The target was a GIY-YIG nuclease family protein from Bacteroidota.

Target sequence: MFFVYVIKSRNFEFLYKGHCQDLEERLKQHNAGQTKSIKSYIPFDLIYHEQFESRPEAIKREKYFKSAAGRRYLKSKLAP

Starting nanobody (VHH) binder, numbered sequentially along the chain: QVQLVETGGGLVQAGGSLRLSCAASGRTISSYHIAWFRQAPGTEREFVALIYTFGMKQYADSVKGRFVISRDNDKNMAYLQMNSLKSEDTAIYYCGAVSSRGPLYGFRPGSYDYWGQGTQVTVSS

Predicted complex (target, then binder):
Amino acid sequence: MFFVYVIKSRNFEFLYKGHCQDLEERLKQHNAGQTKSIKSYIPFDLIYHEQFESRPEAIKREKYFKSAAGRRYLKSKLAP
Amino acid sequence: QVQLVETGGGLVQAGGSLRLSCAASGRTISSYHIAWFRQAPGTEREFVALIYTFGMKQYADSVKGRFVISRDNDKNMAYLQMNSLKSEDTAIYYCGAVSSRGPLYGFRPGSYDYWGQGTQVTVSS
Repeated sequence: MFFVYVIKSRNFEFLYKGHCQDLEERLKQHNAGQTKSIKSYIPFDLIYHEQFESRPEAIKREKYFKSAAGRRYLKSKLAP
Repeated sequence: QVQLVETGGGLVQAGGSLRLSCAASGRTISSYHIAWFRQAPGTEREFVALIYTFGMKQYADSVKGRFVISRDNDKNMAYLQMNSLKSEDTAIYYCGAVSSRGPLYGFRPGSYDYWGQGTQVTVSS
């Protein structure tokens, strides 16, 4: 089982998109500073995820979320 | 189909504690994410706490350190332990459920497919 996820910084207006097999462990890794490019935005909360049966599907969805169209989708999906 | 019934609400003095229960029937909750929301008069339904099927928990900032969400899949129950209650915690509390197979934005009430009727919590000063 694979996940595409969105995490949000608690202290900054910043989102990060990724994929993983274990959401809880991956969030712990991010909050421990193991993703160097975003460690200045710690701590993070998991705000959104989708699950997939295969890694290629999850990778494709992550690439979409990082595109302009995907950012618009997430803005709409995560709006109140 | 999942039916949810909240119990355990009531009147409690500020600083006190209360435990809410969410009894599920129709299906086991083992494949459902469970959340508590609350609504005070004149406000929108507000996120309180979420417990995922895989055990991870998330809380609204206003309740962190005071409230604990839990689940017992064998009894088909979820719980909200509320400690150090404040007058601003006064609200109707609802439990909600959503299948773990779909996408989830867990902080939004529209993401949940099943709701209980709610239970009133009143915190007096």

All structures and outcomes described here were computed predictions, and none was measured experimentally.

## Variant 1

The binder's CDR3 loop received S100->E + Y105->F + G106->P. Y105 had packed against target I47 and L78, while S100 and G106 only grazed target Q51 and I47, respectively. The variant scored above the starting design and became the running best.

F105 lay against target strand residue Y48 and helix residues Y73, L74, K77 and L78. P106 packed against target I47, and E100 remained peripheral. Better coverage of this largely nonpolar surface probably helped, although this variant alone could not apportion the credit.

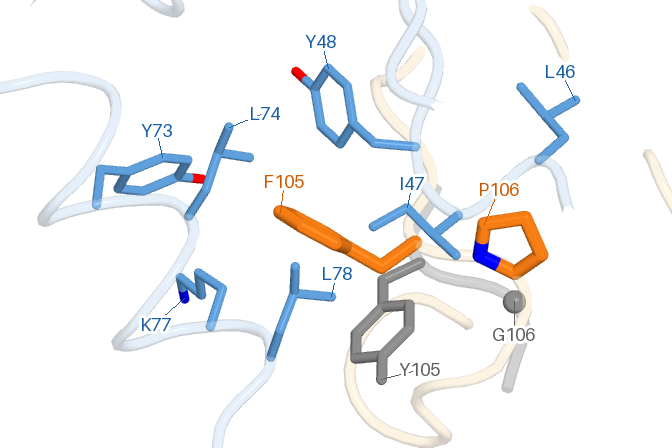
Y105->F + G106->P, with old side chains in gray, new ones in orange, and target residues including I47, Y48, Y73 and L74 in blue. These views use one predicted model apiece and draw its polar contacts as dashes; the text follows the consensus of the predictions, so the two can differ.

## Variant 2

F107->N replaced a CDR3 ring that rested on target strand residues D45 and I47. This variant scored far below the running best. N107 found no stable partner, although binder R108 gained packing against target K77. The small polar amide probably could not replace the ring's nonpolar contact in this version of the loop.

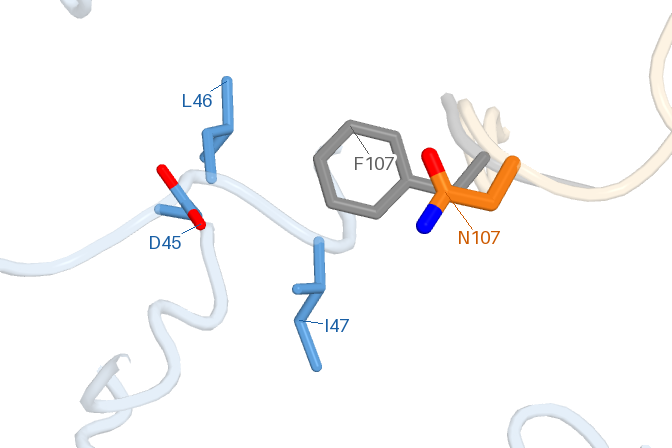
F107->N beside target D45, L46 and I47.

## Variant 3

Y52->G + Q58->Y + L104->H + F105->Y spanned CDR2 and CDR3. Binder Y52 and L104 had touched target H49, Q58 and L104 had hydrogen-bonded to the target backbone at L46 and H49, respectively, and F105 had contacted target Y48 and the neighboring helix. The result scored far below the running best. The binder could not be placed reliably, perhaps because several anchors changed at once.

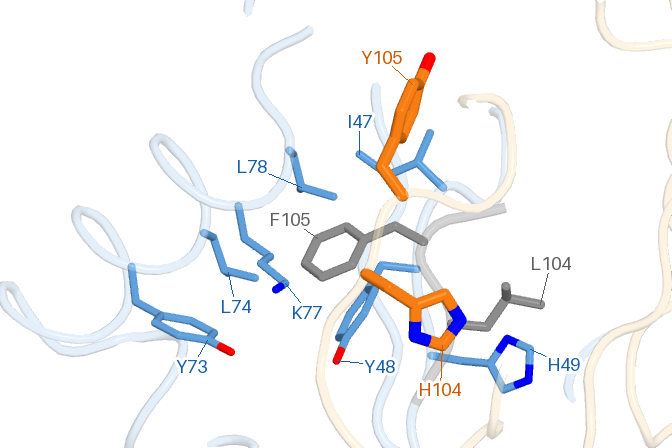
L104->H + F105->Y with target residues including Y48, H49 and L74.

## Variant 4

F105->Y restored the hydroxyl to the binder ring that contacted target Y48, Y73, L74, K77 and L78. It scored below the running best. Y105 no longer reached target Y73 or L74, and binder P103 lost its packing against target E50. The hydroxyl probably fitted poorly in this hydrophobic patch, suggesting that phenylalanine had contributed to the gain in variant 1.

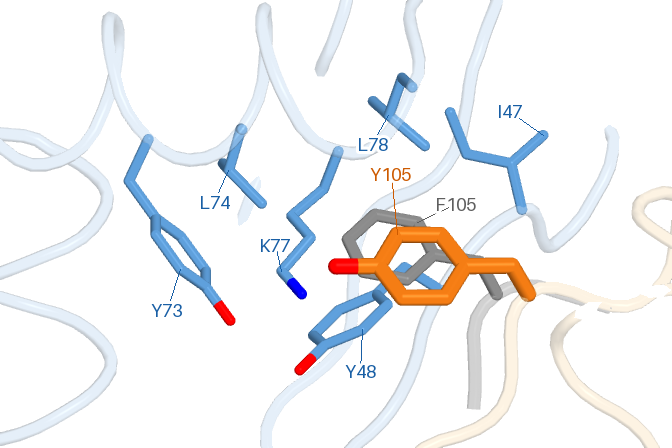
F105->Y with target I47, Y48, Y73, L74, K77 and L78.

## Variant 5

G102->A added a methyl group at a CDR3 position with no persistent target contact. The variant scored above the running best and replaced it. A102 made no lasting contact either, so the contacts did not explain the gain. Alanine allows fewer backbone conformations than glycine and may have steadied the loop.

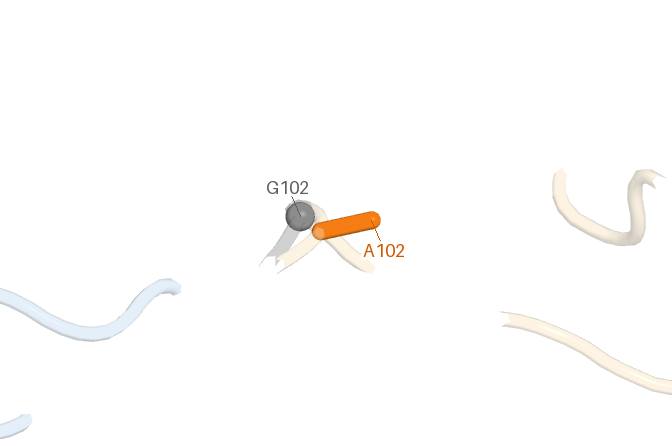
G102->A, with no target residue near enough to be shown.

## Variant 6

R101->D reversed the charge of a CDR3 residue that only brushed target Q51. The design scored far below the running best, even though D101 hydrogen-bonded to target Q51 and binder M56 gained contact with target L46. One possible cause was the extra negative charge beside binder E100 and near target E53. A new hydrogen bond did not guarantee a better design.

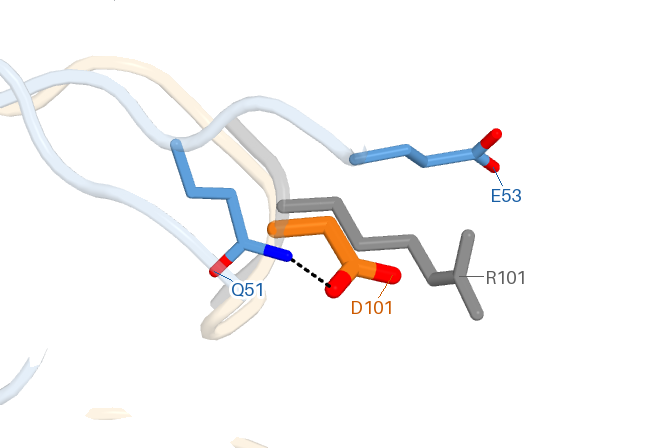
R101->D near target Q51 and E53.

## Variant 7

In Y59->F + E100->Q + R101->K, the CDR2 tyrosine had lacked a stable target contact, and both CDR3 residues had lightly touched target Q51. This variant scored about level with the running best, which was retained. The contacts were unchanged, consistent with tolerance of conservative substitutions at the edge of the interface.

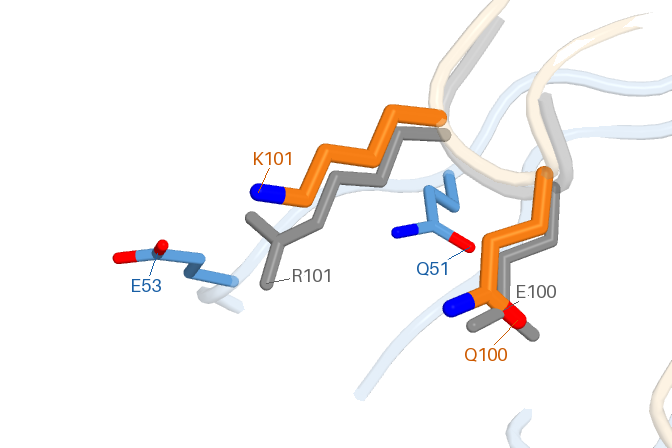
E100->Q + R101->K near target Q51 and E53.

## Variant 8

The substitutions were Y52->F + A102->G + F107->R + R108->N. Binder Y52 had contacted target H49, F107 had covered target D45 and I47, R108 had skimmed target K77, L78 and A79, and A102 had no regular partner. The combination scored far below the running best.

R107 formed a salt bridge with target D45, F52 packed against target L46, and G102 and N108 made only glancing contacts. Binder H33, F54 and M56 gained contacts with target H49, E24 and L27, respectively. Losing the ring on target I47 and reversing the favorable alanine substitution may have outweighed these additions.

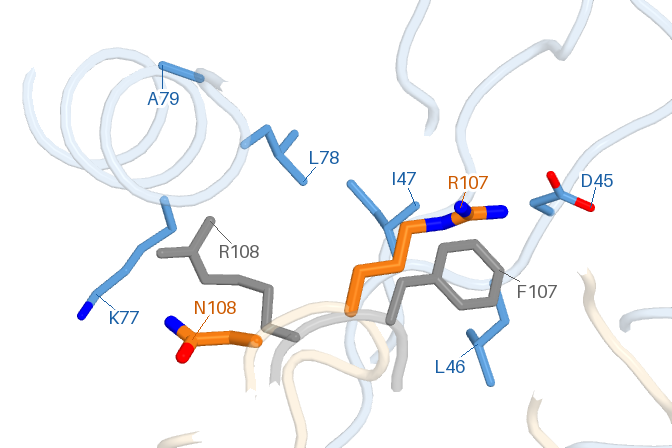
F107->R + R108->N with target residues including D45, I47 and K77.

## Variant 9

Q58->D + L104->I + F105->K altered the binder residues hydrogen-bonded to target L46 and H49, along with the ring lying against target Y48, L74, K77 and L78. It scored far below the running best, and no reliable binding arrangement emerged. Lysine in a hydrophobic patch and aspartate near target D45 were plausible liabilities, but neither was tested alone.

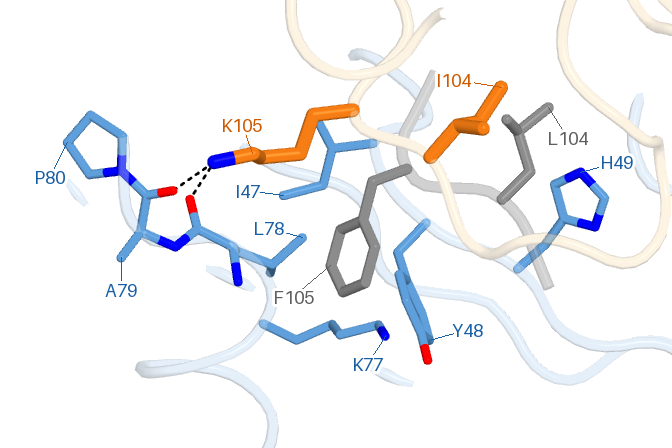
L104->I + F105->K with target residues including Y48, H49, K77 and L78.

## Variant 10

F105->Y was tested again, now with binder A102 present and F105 contacting target Y48, L74, K77 and L78. This time it scored far below the running best. Tyrosine again lost target L74, reinforcing the inference that this patch preferred a ring without a polar tip.

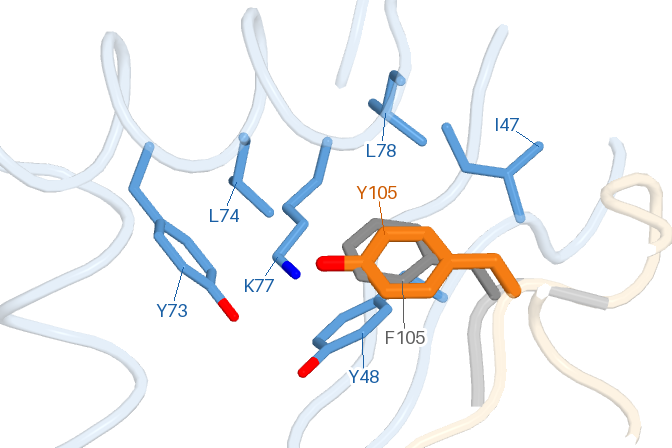
F105->Y amid target residues including Y48, L74, K77 and L78.

## Variant 11

Y52->W + M56->T + E100->Q changed two CDR2 residues that packed against target H49 and E24, respectively, and a CDR3 residue that grazed target Q51. The variant scored far below the running best, and its position on the target was uncertain. Because Q100 had been tolerated in variant 7, the bulky tryptophan or the shorter, branched threonine was the likelier cause.

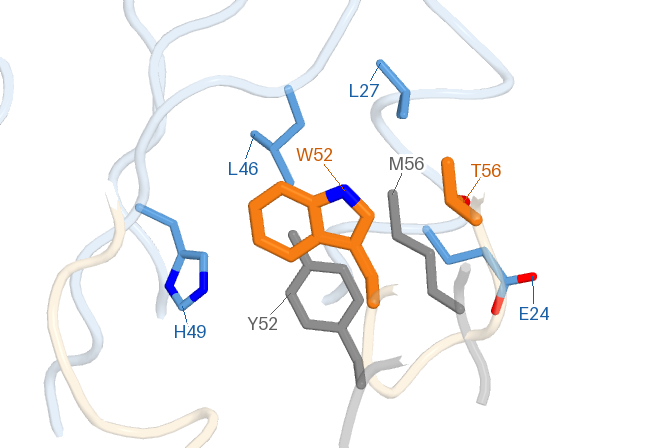
Y52->W + M56->T with target E24, L27, L46 and H49.

## Variant 12

R108->L replaced a CDR3 arginine in marginal contact with target K77, L78 and A79. The design scored above the running best and was carried forward. L108 packed against target K77. Leucine probably suited the hydrocarbon portion of that lysine while removing a positive charge from its vicinity.

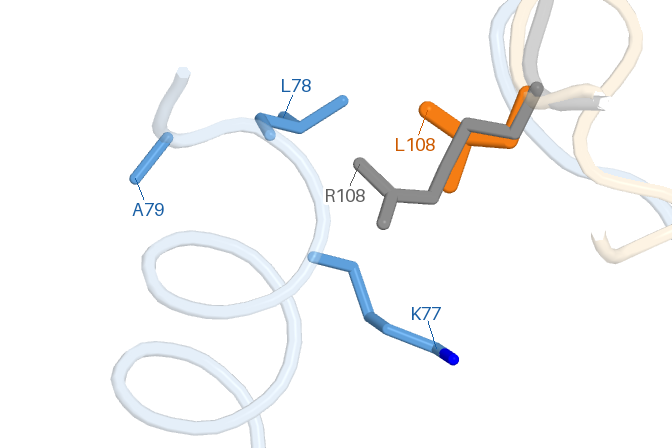
R108->L beside target K77, L78 and A79.

## Variant 13

Of the binder residues changed in I29->L + F107->G + D113->A, only F107 had consistently touched the target, at D45 and I47. The result scored below the running best. None of the new residues engaged the target. Uncompensated loss of the ring was a likely reason, although indirect effects of the other substitutions remained possible.

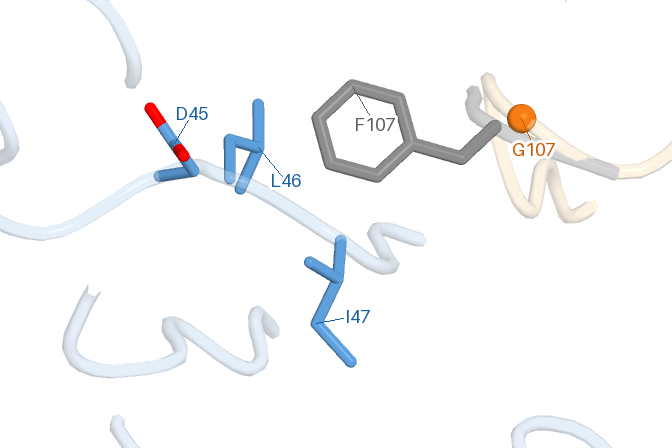
F107->G near target D45, L46 and I47.

## Variant 14

This variant combined H33->Q + Q58->N + F107->S + L108->F. H33 in CDR1 had grazed target H49, Q58 had bonded to the backbone of target L46, F107 had covered target D45 and I47, and L108 had rested on target K77. It scored far below the running best.

The shorter N58 lost the hydrogen bond and only brushed target R10 and D45, Q33 stayed marginal, and S107 and F108 had no stable partners. Binder Y52 gained packing against target L46, but L104 and F105 lost packing against target H49 and Y73, respectively. These scattered losses probably acted together.

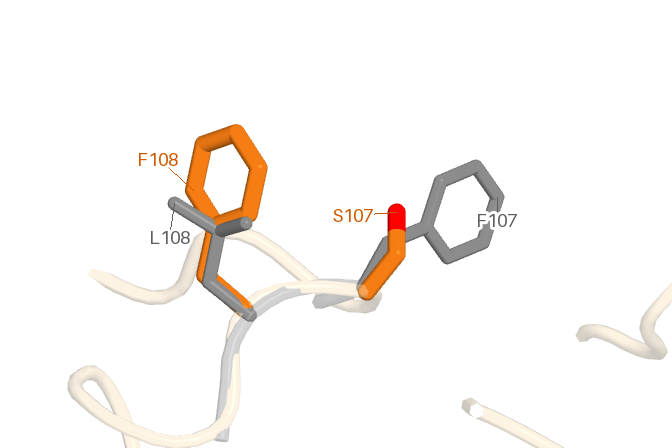
F107->S + L108->F, with the old binder superimposed on the new pose and no target residue close enough to show.

## Variant 15

T28->S + Y52->A + P106->V + F107->G involved all three CDRs. Y52 had packed against target H49, P106 against target I47, and F107 against target D45 and I47, while T28 had no stable contact. The variant scored above the running best, and all four substitutions were kept.

V106 packed against target I47 and added a backbone-to-backbone hydrogen bond with it. S28, A52 and G107 made no lasting contacts, but binder H33 now packed against target H49, and binder F54 against target F3 and H49. Unlike proline, valine has a backbone NH and favors extended strands, so better pairing with the target strand may have offset the missing F107 ring. The smaller A52 may have made room for H33 and F54. Neither effect was isolated.

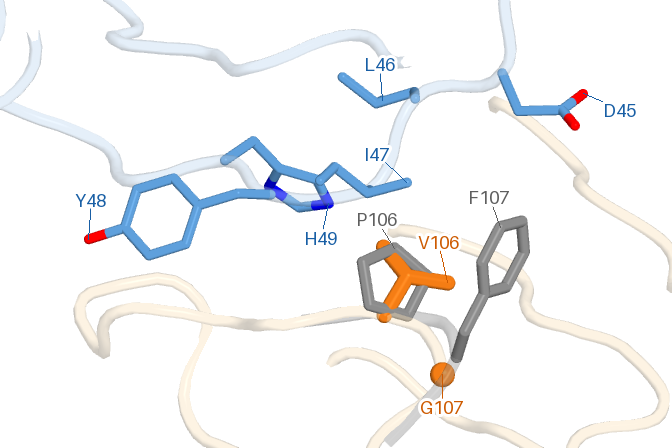
P106->V + F107->G alongside target D45 through H49.

## Variant 16

A102->N replaced a CDR3 alanine that by now lightly touched target H49 and E50. It scored below the running best and was not kept. N102 retained only a glancing contact with target H49. The contacts offered little explanation, although the larger polar side chain may have suited the loop less well.

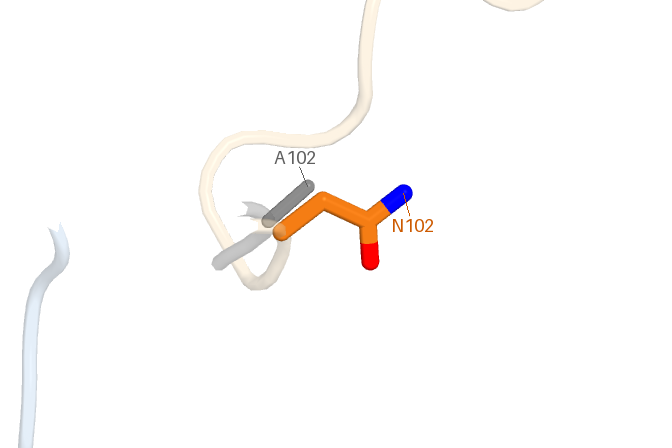
A102->N, with no target residue within drawing range.

## Final design and target preferences

Variant 15 was the overall best and scored far above the starting design, with a confidently predicted interface. Relative to the start, it carried T28->S + Y52->A + S100->E + G102->A + Y105->F + G106->V + F107->G + R108->L.

Final sequence: QVQLVETGGGLVQAGGSLRLSCAASGRSISSYHIAWFRQAPGTEREFVALIATFGMKQYADSVKGRFVISRDNDKNMAYLQMNSLKSEDTAIYYCGAVSERAPLFVGLPGSYDYWGQGTQVTVSS

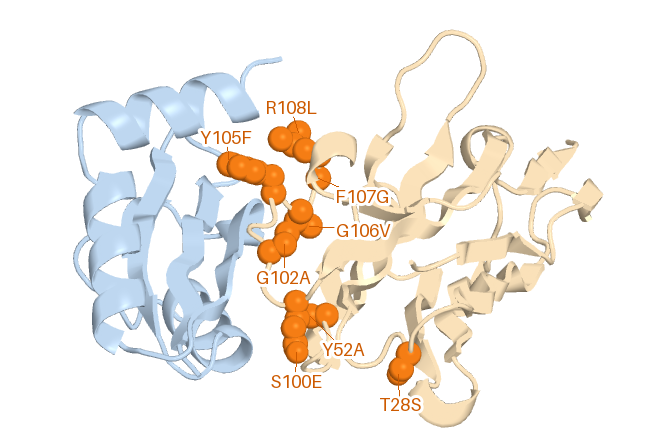
The final complex, with the target in pale blue, the binder in pale orange, and side chains that differ from the start as orange spheres.

The predictions favored a binder that paired with the target strand and covered the adjacent nonpolar surface. Binder L104 and V106 supplied aliphatic packing and backbone hydrogen bonds to target H49 and I47, while Q58 reached the backbone of target L46. Against the target helix, the preferred binder residues were phenylalanine over tyrosine at 105 and leucine over arginine at 108. Alanine at binder position 102 outperformed glycine and asparagine. Binder H33, F54, M56 and P103 provided further packing, and framework D61 formed a salt bridge with target R10, although none of these was tested individually.

The predictions disfavored a polar group at binder position 105 and aspartate at 101. Every variant that replaced binder Q58 or L104 also fared poorly, always alongside other substitutions. Removing the binder's rings at 52 and 107 was favorable only in the combination that added a backbone bond to target I47 and new packing around target H49.